Target, a DNA starvation/stationary phase protection protein from the Terrabacteria group: MLESKLNNLLSDYVVLSHKTQNFHWYVKGTGFFAAHAALETLYDQTFDTIDEIAEQILMVGGKPVASLAEFAKLASIEEAPAQYIEPIEAYGILKADYEKVLAEVKDVKAAAEEAGVDLIAGAMDELIASLSKSVWMLSQSLL

Starting binder, a 64-residue minibinder: SMREEMLLMKIRKTKQYIVDVRAEAKTASPKLRVFIGIVIKMNFEKLAMLKRKLAEAEEELRNQ

Computed backbone of the complex, before any changes:
Amino acid sequence: MLESKLNNLLSDYVVLSHKTQNFHWYVKGTGFFAAHAALETLYDQTFDTIDEIAEQILMVGGKPVASLAEFAKLASIEEAPAQYIEPIEAYGILKADYEKVLAEVKDVKAAAEEAGVDLIAGAMDELIASLSKSVWMLSQSLL
Amino acid sequence: SMREEMLLMKIRKTKQYIVDVRAEAKTASPKLRVFIGIVIKMNFEKLAMLKRKLAEAEEELRNQ
């Protein structure tokens, strides 16, 4: 059902957003300054998207999940531990996470199209563009 | 206003990131330097967006 898919996506964005902030706090070593700046940009983007997804659920008459406990329960993105990490390792983990969320967004888009919900399908196109750019950027970091 | 002050703080932080990343480029490996170029471009784009938001906030305040 579209609403449950949207709540799974919302929860994944909440966890992903905090995970990028965790890595922003804990990165050390070679390329620290580039990582610190890039991770803040990724955090800002994913954090802003949380509100957008929640509001889209409301606009189509759904009920967004709104507690940290429920976000953690529904999310498929795994949290990172509180420990120092090298930039290259963080980028690799985040690239895999972003690819998973990108696939999830495409699945939500397909469900929205089948249901005839143009608002959600259009919003998913915007997320596909944003996530694709982030995956590309993270891929460049791993060269 | 609070909004204008918040935008100014974000602009200042973004400028500082660009300064720091440029300094890092001076000693970076060729591969890291390519990635640094991407990060700098992203931060200039963010800076341009923040400046547009600040101009809009200033215009809105003048029309009150």

Two binder helices face a mostly helical site. It includes the target's G31 loop and the helix that follows, running from F33 and A34 to acidic E40, D44 and D48. Alongside lie Y91, the K133–S141 helical stretch and terminal L143. All structures and binding outcomes here are computed predictions, not assay measurements.

Mutations are always in the binder. Each mutant is built on and compared with the current lead, initially the starting binder.

## Mutant 1: E24V, N43Q

E24, in helix 1, rests against target G31 and F33 and hydrogen-bonds to the backbone of F32, F33 and A34. N43, in helix 2, grazes target A37 and T41. The pair is predicted to impair binding severely, with no reliable pose. Valine cannot make those hydrogen bonds, a plausible cause, though N43Q may contribute.

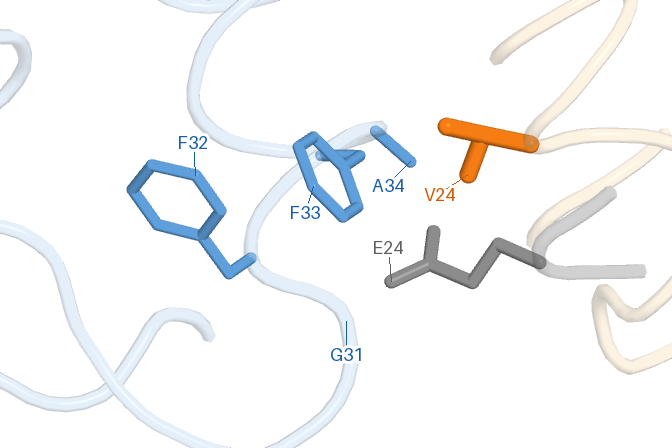
E24V near target G31–A34, with the old side chain gray, the new one orange and target residues blue. The close-ups each come from a single predicted structure, whose polar contacts are dashed; a bond that most other predictions lack is treated as absent in the text.

## Mutant 2: K31R

K31, in helix 2, lies against target L143. Arginine leaves predicted binding essentially unchanged. It keeps the contact and adds a hydrogen bond to the L143 backbone, so either long, positive side chain seems adequate.

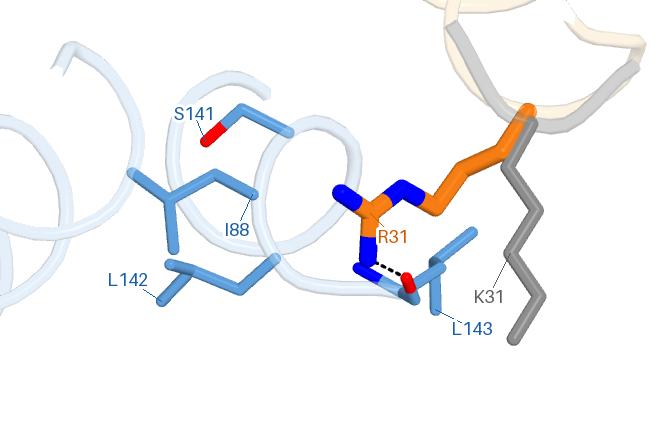
K31R near target I88 and S141–L143.

## Mutant 3: E24K, F35M

E24 holds the target's F32–A34 backbone, while F35, in helix 2, sits among target A34, Y91, M137 and S141. The mutant underperforms badly in silico and has no dependable pose. Lysine cannot accept hydrogen bonds from backbone amides, and methionine gives up a ring. Either could matter.

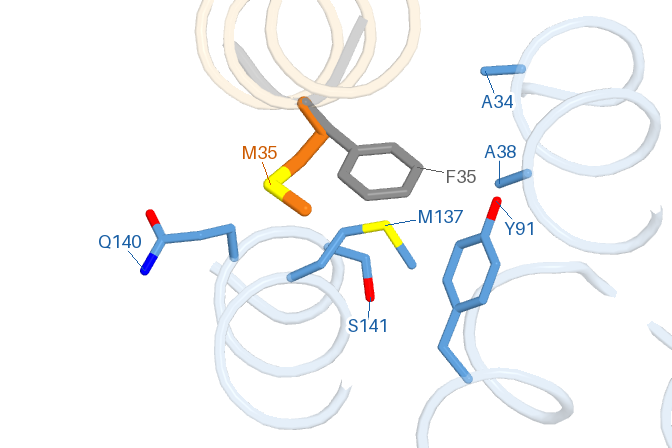
F35M overlaid on the lead's pose, near target A34, Y91, M137 and S141.

## Mutant 4: L32I

L32, in helix 2, leans on target G31. The mutation is computed to be unfavorable. I32 makes no lasting target contact, and nearby packing shifts. Branching closer to the backbone may keep isoleucine from reaching the loop.

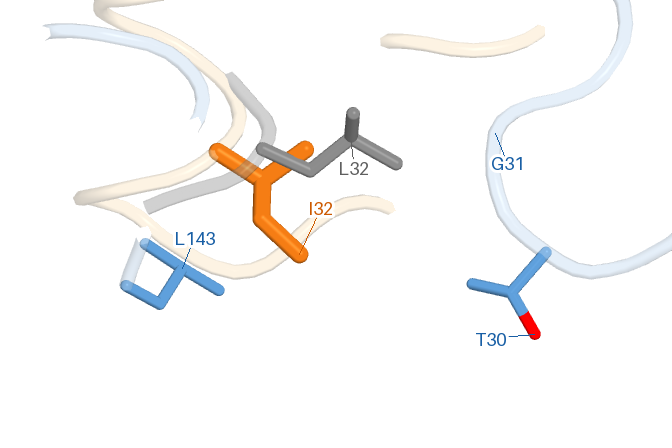
L32I near target T30, G31 and L143.

## Mutant 5: Y17R, L32A, I36V

Y17, in helix 1, covers target H36, A37 and E40 and hydrogen-bonds to E40. L32 meets target G31, and I36, in helix 2, brushes target A34. Together the mutations are predicted to diminish binding. R17 forms a salt bridge with E40, but binder K46 loses its own, and V36 still only brushes A34. A32 loses G31, echoing L32I, although its share of the effect is uncertain.

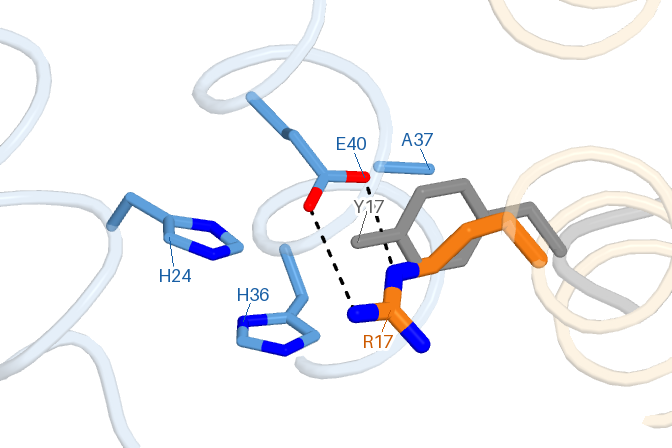
Y17R near target H24, H36, A37 and E40.

## Mutant 6: V34R

V34, in helix 2, has no persistent target contact. Arginine is predicted to improve binding, and this mutant becomes the current lead. R34 only grazes target L143, too little to explain the gain. Attraction toward the chain's terminal carboxylate is one possibility.

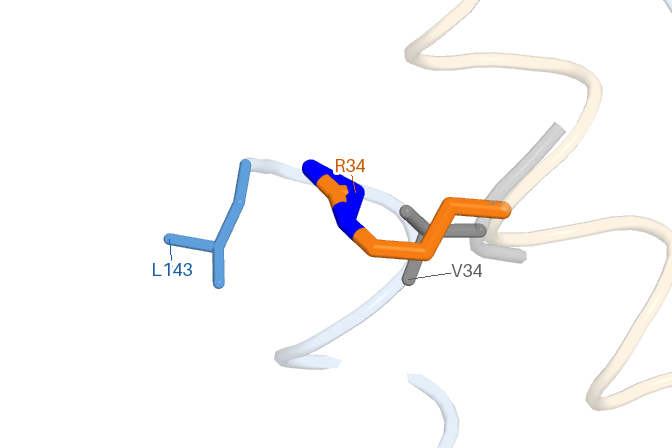
V34R near target L143.

## Mutant 7: Y17F, F35L, E45I

Y17 hydrogen-bonds to target E40, F35 sits by target Y91 and M137, and E45, in helix 2, forms a salt bridge with target K133. The combination is computed to be strongly unfavorable, yielding no trustworthy pose. A hydroxyl, a ring and a charge disappear together, so the cause cannot be assigned.

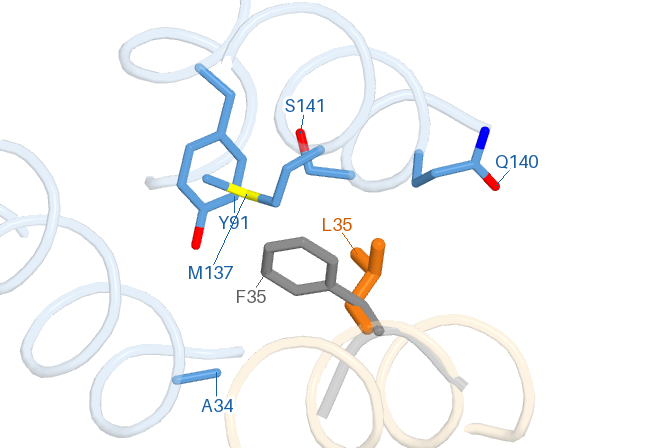
F35L overlaid on the lead's pose, near target A34, Y91, M137 and S141.

## Mutant 8: V39M

V39, in helix 2, sits against target A34. Methionine is predicted to diminish binding sharply, and no convincing pose emerges. The helices probably approach too closely here for a longer side chain.

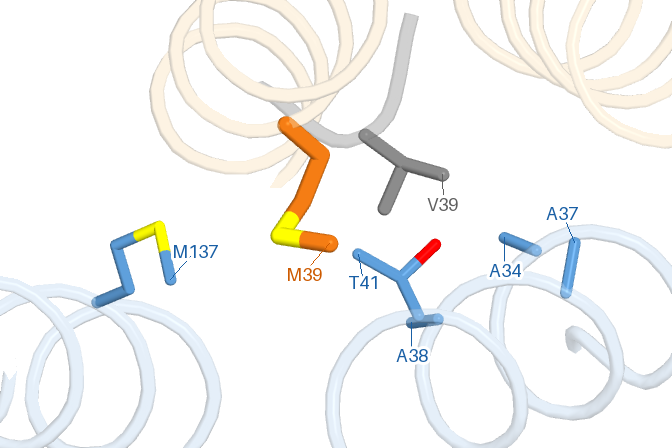
V39M near target A34, A37, A38, T41 and M137.

## Mutant 9: K13R, Y17N

In helix 1, K13 forms a salt bridge with target E40, and Y17 spans target H36, A37 and E40. Predicted binding stays about level. R13 keeps the bridge, while N17 touches A37 and hydrogen-bonds to E40. Preserving these polar links may be enough.

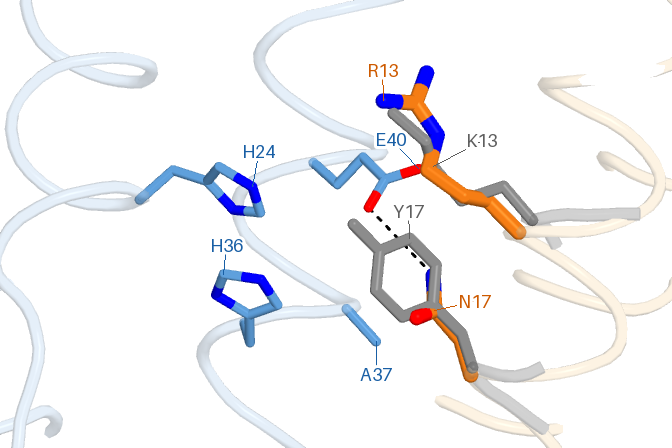
Y17N and K13R near target H24, H36, A37 and E40.

## Mutant 10: Y17N

Y17, with its ring against target H36, A37 and E40, now changes alone. The mutation is computed to be neutral. N17 gives up H36 but retains A37 and the E40 hydrogen bond, suggesting that the ring is dispensable.

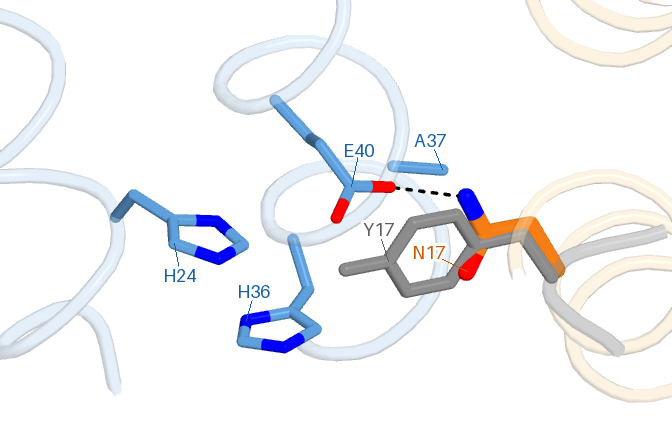
Y17N near target H24, H36, A37 and E40.

## Mutant 11: E24I

E24 hydrogen-bonds to the target's F32–A34 backbone. Isoleucine alone is predicted to impair binding drastically, leaving no credible pose. Backbone amides at the start of a helix lack partners within it. A carboxylate can likely cap them, which a hydrocarbon cannot do.

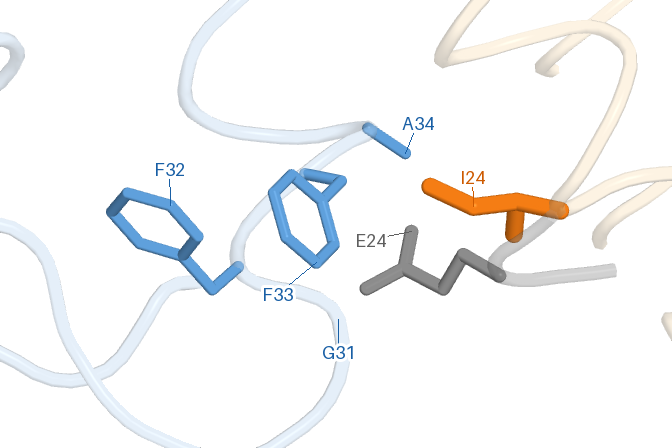
E24I near target G31–A34.

## Mutant 12: K10R, K46H

K10, in helix 1, has no stable target contact, and K46, in helix 2, forms a salt bridge with target D44. The mutant performs much like the current lead in silico. R10 pairs with target D44 and D48, while H46 meets T41 and hydrogen-bonds to D44. Losses, including binder Y17's hydrogen bond to E40, may offset these gains.

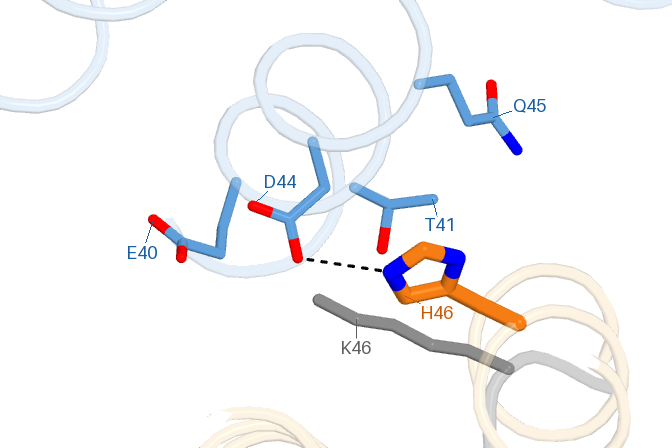
K46H near target E40, T41, D44 and Q45.

## Mutant 13: Y17W

Y17 lies over target H36, A37 and E40. The tryptophan mutant underperforms in silico. W17 keeps the same partners and the E40 hydrogen bond, so its contacts do not explain the drop. Its bulk may nudge the helices out of their best fit.

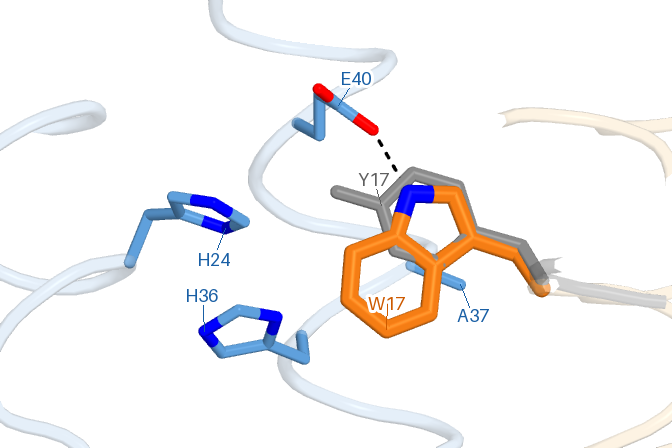
Y17W near target H24, H36, A37 and E40.

## Mutant 14: E24G

E24 contacts target G31 and F33 and binds the adjoining backbone. Glycine is computed to be highly unfavorable, with no well-defined pose. Glycine can loosen a helix, but every replacement tried here also removes the carboxylate, the likelier common cause.

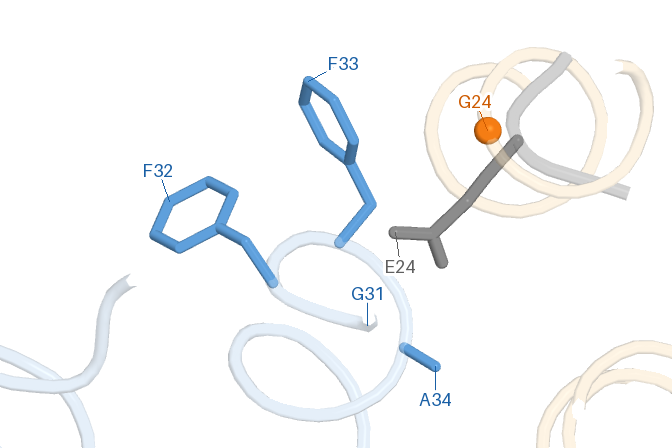
E24G overlaid on the lead's pose, near target G31–A34.

## Mutant 15: K13R, Y17N, K46H

K13 and Y17 engage target E40, and K46 pairs with target D44. The trio is predicted to boost binding and becomes the current lead, retaining V34R. R13 and N17 hold E40, while H46 meets T41 and hydrogen-bonds to D44. Binder V39 and M42 gain target A38 and L42, respectively. Each mutation appeared earlier in a neutral mutant, so the benefit may depend on combining them.

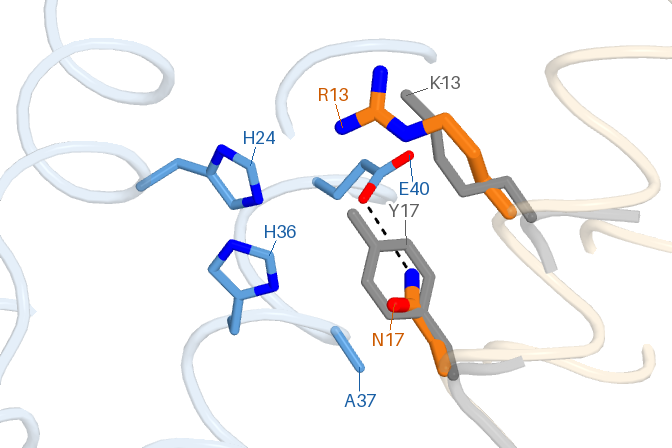
Y17N and K13R near target H24, H36, A37 and E40.

## Mutant 16: K10R, M42F

K10 only skims target D44. M42, in helix 2, nestles among target A38, T41, L42 and M137. This mutant outperforms the current lead in silico and replaces it. R10 forms salt bridges with D44 and D48, and binder R13 now reaches D44 too. F42 contacts target T41, L42, K133 and M137. Better charge pairing and a fuller hydrophobic patch are both plausible reasons, as neither mutation is tested alone.

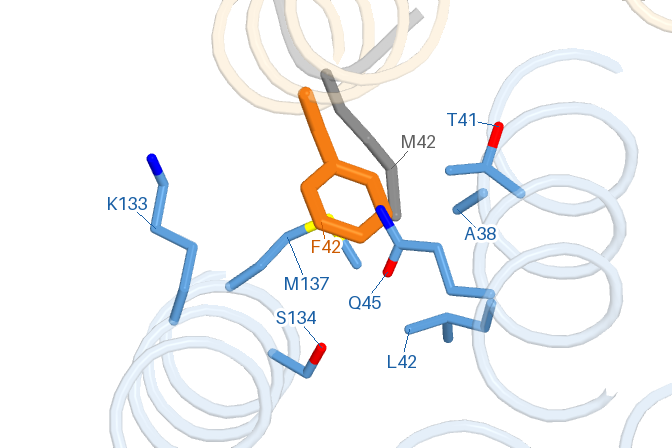
M42F near target A38, T41, L42, K133 and M137.

## Mutant 17: R13Y, D20Y, L32N

R13 bridges target E40 and D44, D20 in helix 1 touches target F33, and L32 meets target G31. The set is predicted to impair binding. Y13 merely brushes E40, Y20 still touches F33, and N32 loses the loop. The missing salt bridges and loop contact could each contribute.

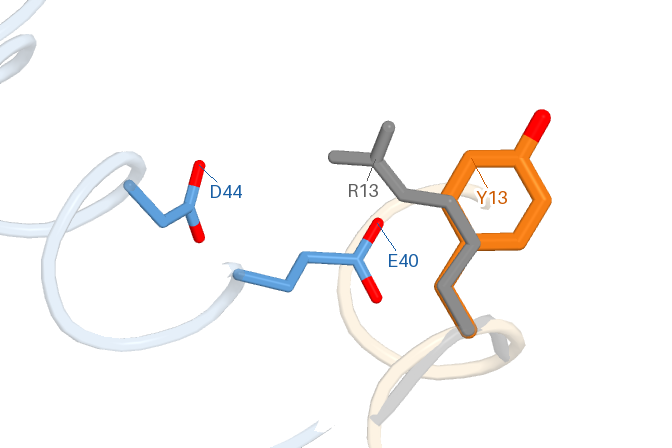
R13Y near target E40 and D44.

## Mutant 18: K31R, F35V, M49D

K31 touches and hydrogen-bonds to target L143, and F35 contacts target Y91, M137, Q140 and S141. M49, in helix 2, grazes target D48. Predicted binding hardly moves. V35 retains only S141, and D49 has no regular partner. R31 hydrogen-bonds to the target's S141–L143 backbone, perhaps making up for lost packing.

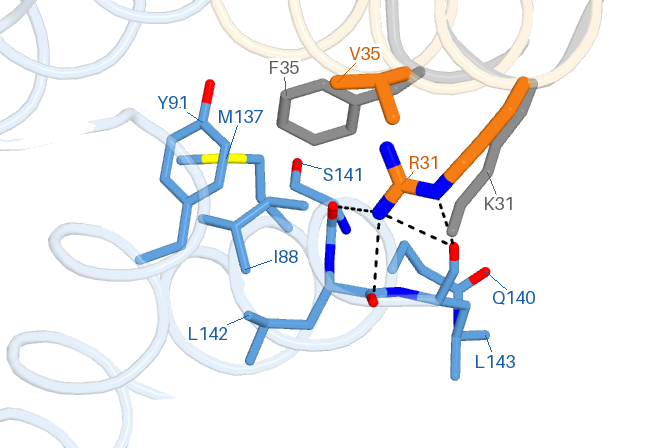
F35V and K31R near target Y91, M137 and Q140–L143.

## Mutant 19: K31R, F35V

K31 again starts on target L143, and F35 among target Y91, M137, Q140 and S141. The pair is computed to be roughly neutral. R31 binds the L142 and L143 backbone, and V35 touches only S141. M49D therefore seems to matter little, and the ring at 35 appears replaceable, at least alongside R31.

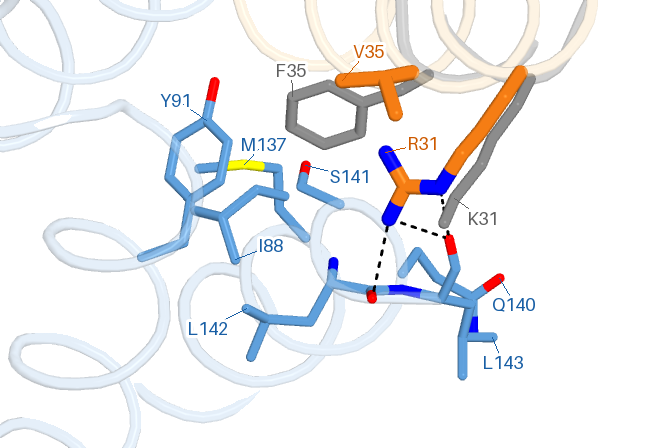
F35V and K31R near target Y91, M137 and Q140–L143.

## What this target wants from a binder

The best design overall is mutant 16: SMREEMLLMRIRRTKQNIVDVRAEAKTASPKLRRFIGIVIKFNFEHLAMLKRKLAEAEEELRNQ

It carries K10R, K13R, Y17N, V34R, M42F and K46H. It is predicted to bind far better than the starting binder, with a confidently modelled interface.

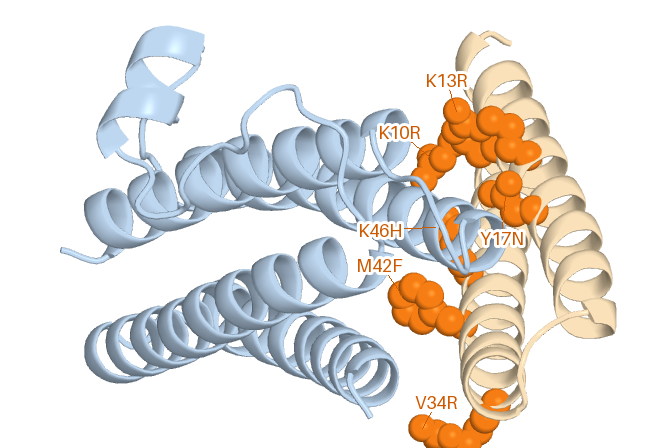
The final complex, with the target pale blue, the binder pale orange and side chains that differ from the start as orange spheres.

The predictions favor glutamate at binder position 24 to cap the target's F32–A34 backbone, compact valine at 39 against target A34 and A38, and leucine at 32 against target G31. The remaining hydrophobic core comes from binder F35, I38 and F42 around target M137, with some room for variation at 35.

Toward the target's acidic E40, D44 and D48, the favored combination is arginine at 10 and 13 with hydrogen-bonding N17 and H46. At the other end, the models favor arginine at 34, which finally hydrogen-bonds to target Q140, and accept lysine or arginine at 31. Binder E45 pairs with target K133, though its contribution is never isolated.

The predictions argue most strongly against removing the carboxylate at 24 or lengthening the side chain at 39. They also disfavor tryptophan at 17 and losing the loop contact at 32.